# Mutating a minibinder against an Alkalicoccus DUF192 domain-containing protein

Target, a DUF192 domain-containing protein from Alkalicoccus: MEQLPIRLADTFGSRFKGLMFVPEVTEALWITPCNSIHMFFMRTSIDVLFLDASQQIIAVKEEVKPWRLILPVKHAKSVVELPPGFVERNGVSPGSRVSIQKGFLHVDEA

Starting binder: DDEEFFEEAERALDRLLEEIDRGDADAVREALRRLEAVGRGRSRSQRRKLAAIIRTLREEARDAAITDEVRDQVEEILSASQ

The two are predicted to dock like this:
């Protein structure tokens, strides 16, 4: 799997801002708590993973465009925002479990 | 020009979010006024975008509570990671 740095967004400000205004996404952002997506002021599309309380991927949305809204996803407790196309390039799918390994995104197949 | 609007919106929003995280109510109120002011003289489309994000921010800030659940989620993520 492609090496991708990841950081945690766990304050109100960091969760709300997400990747707004970012012209090129070069790292993943793990947003917690979170169960929905706004794309206000996004400069690029992104891939989105919705995770349950055990960090298992329960929904994947690829290439979500700026100014779109994803309503709350049932059972989602957190979200990982990714560069566009990451999911397809790396074969990321529902059922897999997400973690951070030495500051990088790690996805364990179920 | 959308680029200028984005830059002004970003600066004002960054300040507001920073002050919300710090918990300084007077600074939050001032930063919110500055964010609202970004819309002065802007197109209808730009003003609508700004109004939408401000409305969403107010709703989420009203609903936001730092809970034991948030802390537990962060700890769970970190314990499963290296």

All structures and binding effects here are computed, not measured, so they may be mistaken.

## F5H and F6Y

In the binder's first helix, F5 rests against target F41, and F6 against target F21, F41 and R43. If you make F5H and F6Y together, predicted binding goes down sharply. H5 only grazes F41, and Y6 keeps F41 and R43 but loses F21. Both mutations add polarity beside an aromatic patch, which probably hurts, though their effects can't be separated.

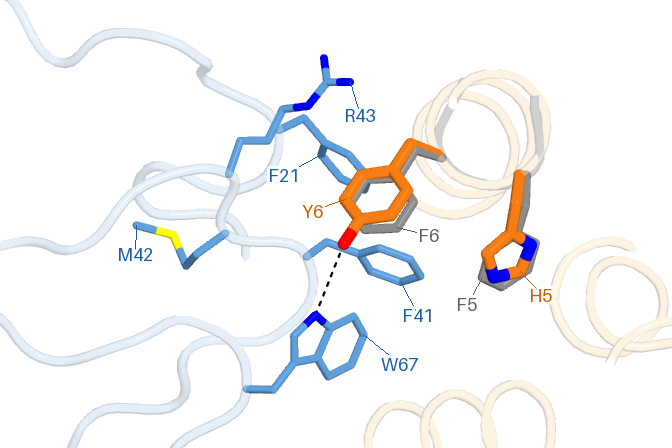
F6Y and F5H near target F21, F41, M42, R43 and W67, with old side chains gray, new ones orange and target residues blue. The close-ups each come from a single predicted structure, whose polar contacts are dashed; only those that persist from model to model count as bonds in the text.

## F5L

Binder F5 has target F41 as its partner. F5L yields a binder predicted to grip the target less firmly than the running best, still the starting design. L5 reaches F41 too, so the contacts don't explain the loss. In this setting, leucine may cover the ring less well.

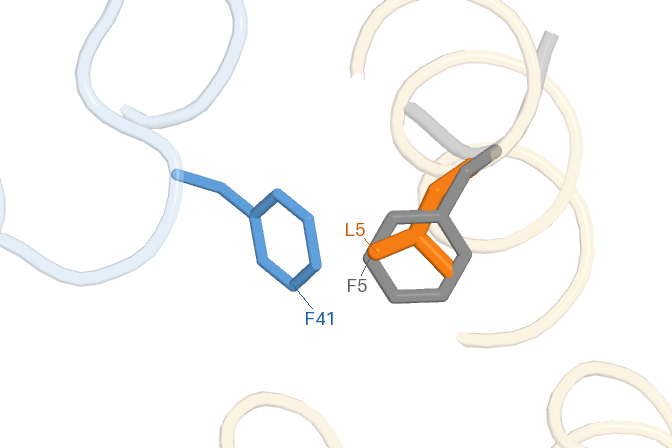
F5L beside target F41.

## F6R

Binder F6 lies against target F21, F41 and R43. With F6R, the modelled association seems to hold, and the mutation is not carried forward. R6 keeps F41 but puts its positive charge near R43. The binder shifts, losing its salt bridges from E3 to target R43 and E10 to target K17, while gaining one from E69 to target R15. That trade, plus arginine's long aliphatic stem, may explain the tie.

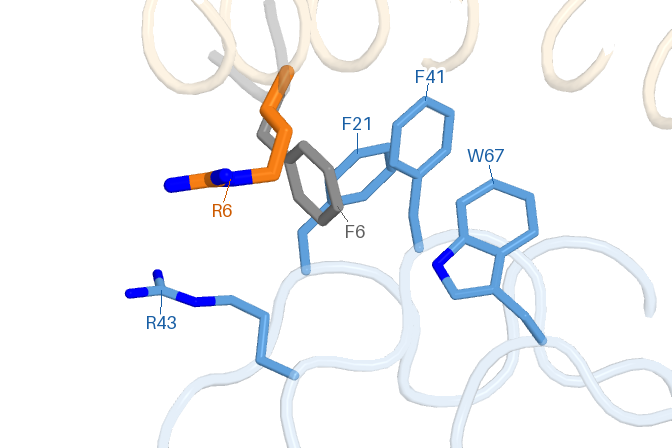
F6R with target F21, F41, R43 and W67.

## L17D

Binder L17, in the first helix, nestles against G13, F16 and K17 of a target helix. The L17D variant is a drop, predicted to bind far worse. The model can no longer place the binder reliably, so there are no new contacts to read. Burying a carboxylate in place of leucine likely costs more than nearby K17 can repay.

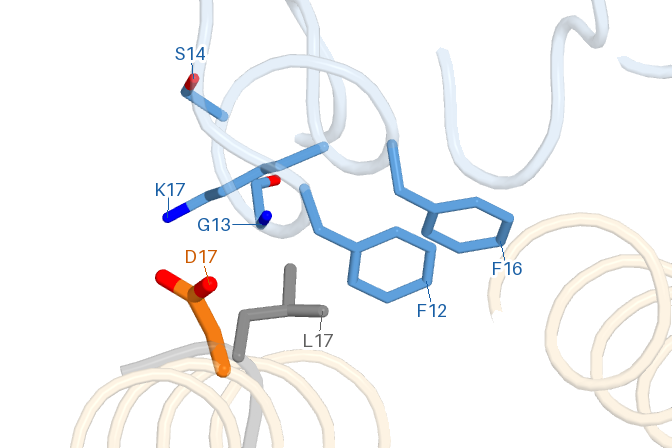
L17D with target F12, G13, S14, F16 and K17.

## A9V

Binder A9, also in the first helix, touches target F21 and F41. In simulations of the complex, the A9V variant is predicted to bind more favorably, and it becomes the running best. V9 meets the same rings, and binder L13 gains contact with target F16. Valine's extra methyl groups plausibly fill a little spare room without adding polarity.

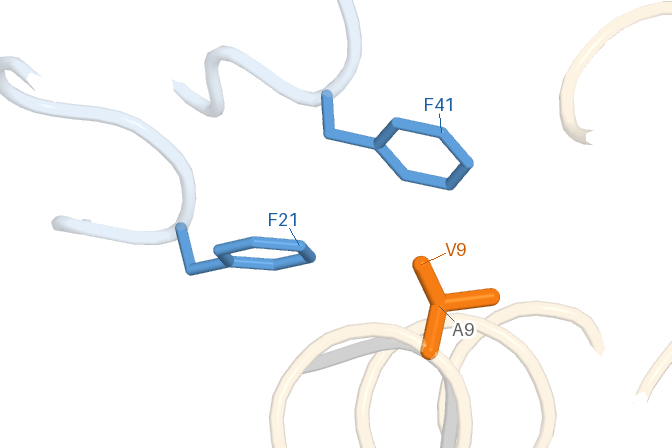
A9V beside target F21 and F41.

## F5L and L57F

Binder F5 contacts target F41, while L57, in the third helix, contacts target F12 and F16. If you make F5L and L57F, predicted binding goes up, and both join A9V in the running best.

Each new residue keeps its predecessor's partners, and binder F6 now reaches target R43 and W67 while leaving F21. A larger aromatic at 57 could suit the target's phenylalanines. F5L was unfavorable before A9V, which makes L57F a tempting explanation, but no mutant isolates it.

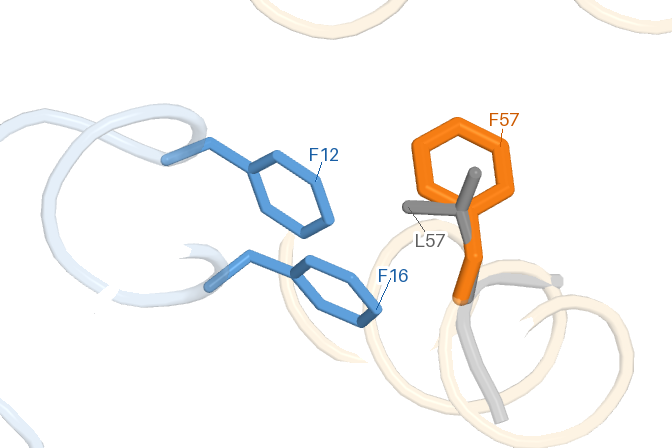
L57F beside target F12 and F16.

## F6A and I20V

Binder F6 now touches target F41, R43 and W67, and I20, late in the first helix, touches target F12. F6A with I20V yields a binder expected to grip less firmly than the running best. V20 still meets F12, while A6 contacts F21 and F41 but misses R43 and W67. Binder E3 also loses its salt bridge to R43. Reduced nonpolar coverage is a likely cause, though this pair alone can't show which mutation matters.

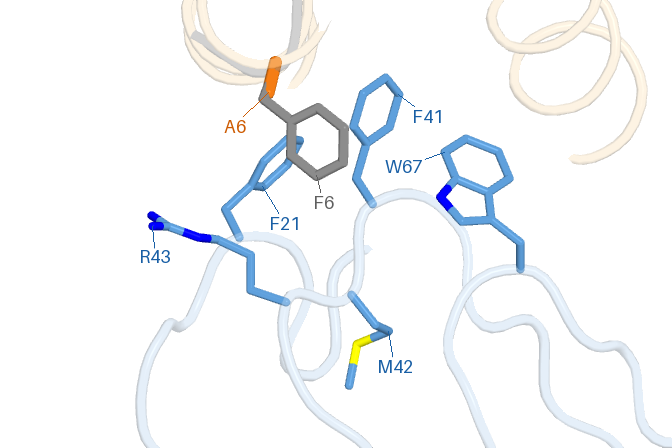
F6A with target F21, F41, M42, R43 and W67.

## I53L and I66L

Both positions belong to the binder's third helix. I53 sits among target F16, M20, F40 and F41, whereas I66 has no lasting contact with the target. With I53L and I66L, the computed association seems to hold, and neither is kept. L53 retains all those partners and L66 finds none. The hydrophobic patch apparently accepts either isomer at 53.

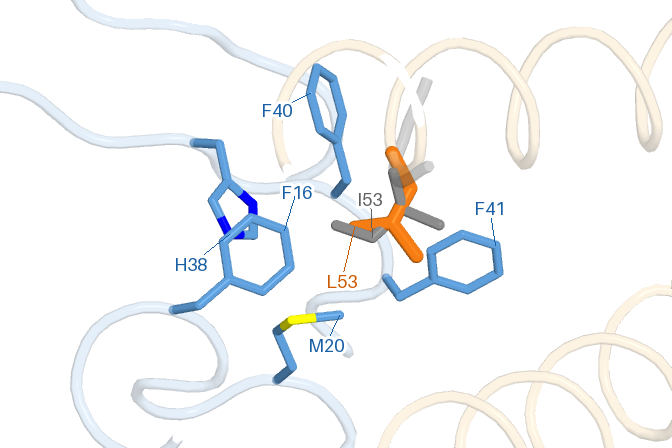
I53L among target F16, M20, H38, F40 and F41.

## I66L

This mutant changes only binder I66, which doesn't consistently touch the target. The I66L variant brings no predicted gain or loss, so the running best stands. L66 stays off the interface too. This suggests that the previous tie wasn't hiding opposite effects, and that I53L is roughly neutral as well.

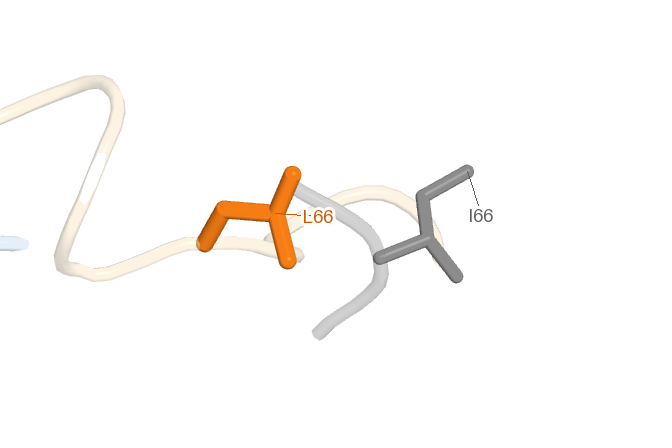
I66L, with the old binder laid onto the new pose and no target residue close enough to draw.

## F6A

Here binder F6, the neighbor of target F41, R43 and W67, is changed by itself. In simulations, the F6A variant is predicted to bind less favorably than the running best. A6 touches F21 and F41, but the binder loses the E3 salt bridge to target R43, along with contacts from V9 to target F21 and I53 to target M20.

F6A is therefore enough to account for the earlier loss with I20V. Since arginine was tolerated here in the starting design, reach may matter more than aromaticity.

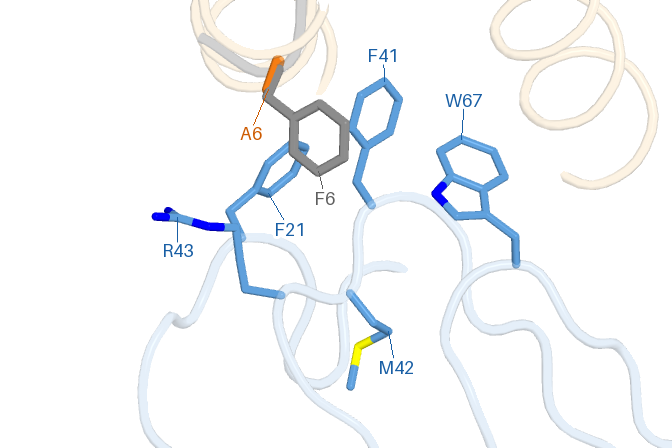
F6A alone, with target F21, F41, M42, R43 and W67.

## D26P

D26 is in the binder's second helix and has no stable target partner. If you make D26P, predicted binding stays put, and the running best keeps aspartate. P26 makes no lasting contact either. Proline often disrupts helices, but this position is near the start of one, where its ring is usually easier to accommodate.

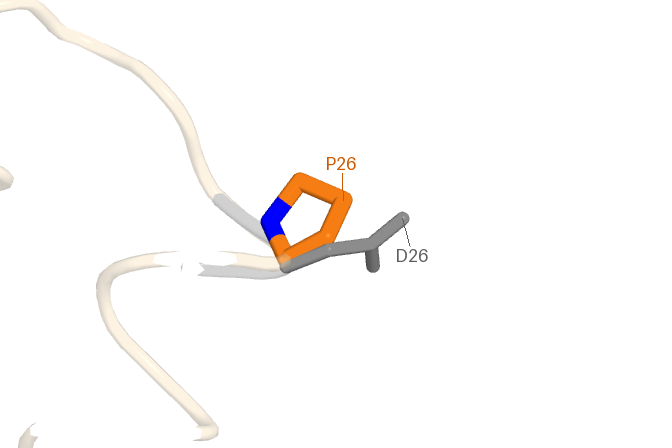
D26P, with no target residue near enough to draw.

## I77N

Binder I77, in the fourth helix, leans on W30 in a target strand. I77N yields a binder predicted to grip just as firmly as the running best, and it isn't adopted. N77 has no persistent target contact. Giving up W30 at no apparent cost suggests that this contact contributes little.

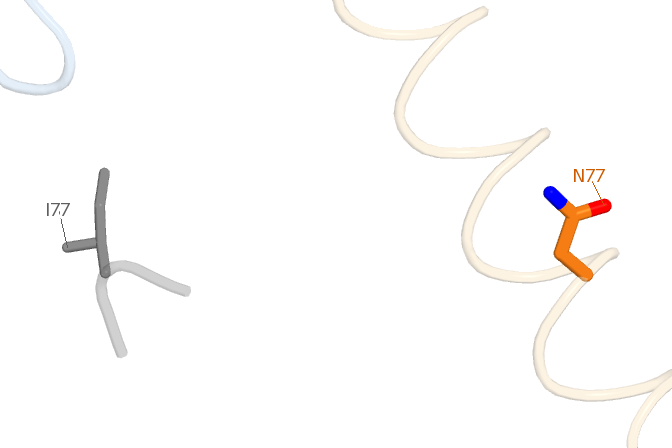
I77N, with the old binder laid onto the new pose and no target residue within drawing range.

## V9F

Binder V9 fits against target F21 and F41. With V9F, the predicted association deteriorates badly, and no dependable bound arrangement emerges. Alanine fits here and valine is predicted to do better, so the likely problem is size: a whole phenyl ring may prevent the helix from seating.

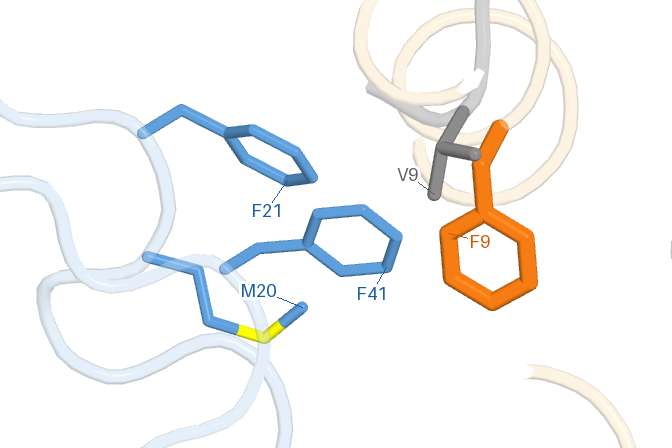
V9F with target M20, F21 and F41.

## I77L

This mutation again replaces binder I77, which touches target W30. The I77L variant shows no gain and no loss in the model, leaving the running best unchanged. L77, like asparagine, fails to hold a target contact. With polar and nonpolar replacements both tying, this position appears permissive.

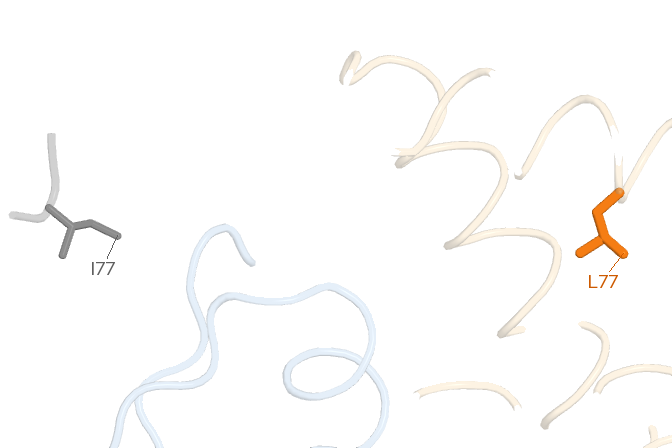
I77L, with the old binder laid onto the new pose and no target residue close enough to show.

## F6A and E10R

Binder F6 contacts target F41, R43 and W67. One helical turn along, E10 forms a salt bridge with target K17 and touches F21. In simulations, the F6A/E10R variant is expected to bind far less favorably than the running best.

A6 retains only F41, and R10 keeps F21 but loses the salt bridge. The loss exceeds that of F6A alone, so E10R seems to add a penalty, probably by putting a positive charge near K17. The F6R mutant lost this bridge and still tied, so repulsion may matter more than the missing bridge.

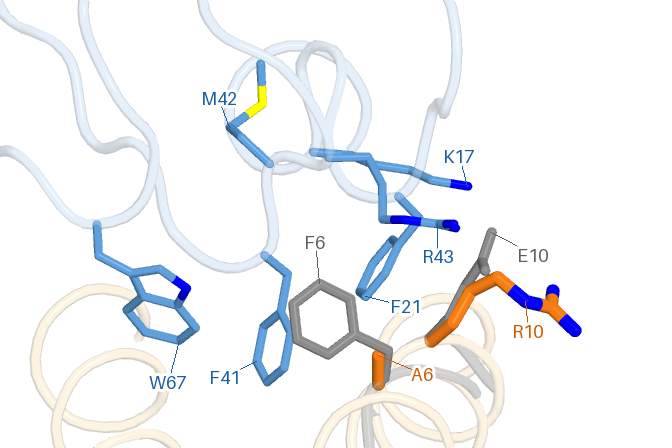
F6A and E10R with target K17, F21, F41, M42, R43 and W67.

## F6A and A64S

Binder F6 lies against target F41, R43 and W67, while A64, in the third helix, touches target F12. If you make F6A and A64S, predicted binding falls steeply. A6 shifts its contacts to F21 and F41, and binder E3 loses target R43, much as with F6A alone. S64 still touches F12, so the contacts don't clearly explain the larger loss. A hydroxyl may sit poorly against that ring, or serine may weaken the helix.

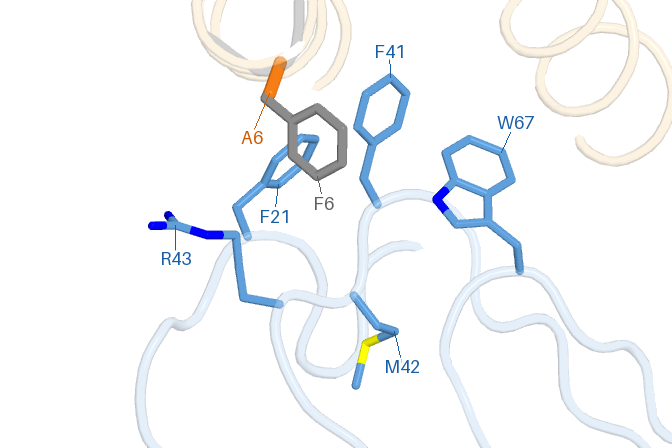
F6A from the F6A/A64S mutant, with target F21, F41, M42, R43 and W67.

## The final design and what the target wants

The best design overall carries F5L, A9V and L57F, and is predicted to bind far better than the start, with a confidently modelled interface.

Final binder: DDEELFEEVERALDRLLEEIDRGDADAVREALRRLEAVGRGRSRSQRRKLAAIIRTFREEARDAAITDEVRDQVEEILSASQ

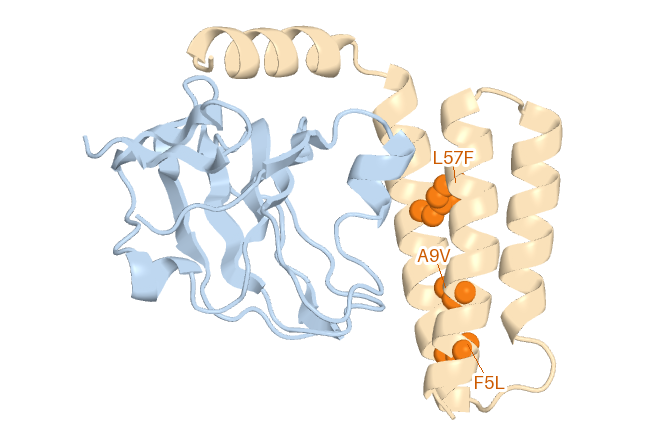
The final complex, with the target pale blue, the binder pale orange and side chains that differ from the start as orange spheres.

The predictions favor nonpolar coverage of target F12, F16, M20, F21, F40 and F41 by the binder's first and third helices. On the binder, that means valine at 9, leucine at 17, isoleucine or leucine at 53, and a long side chain such as phenylalanine at 6. F57 is favored together with L5, although leucine at 5 was unfavorable in the starting design.

Around that core, the modelled binder places E10 and D14 against target K17, and E3 against target R43. Of these, only 10 was mutated, and the result favors keeping it acidic. Binder positions 26, 66 and 77 appear to offer little leverage.

The predictions argue against aspartate at 17, a bulky ring at 9 and alanine at 6. On evidence from paired mutations only, they also disfavor H5 together with Y6, arginine at 10 and serine at 64.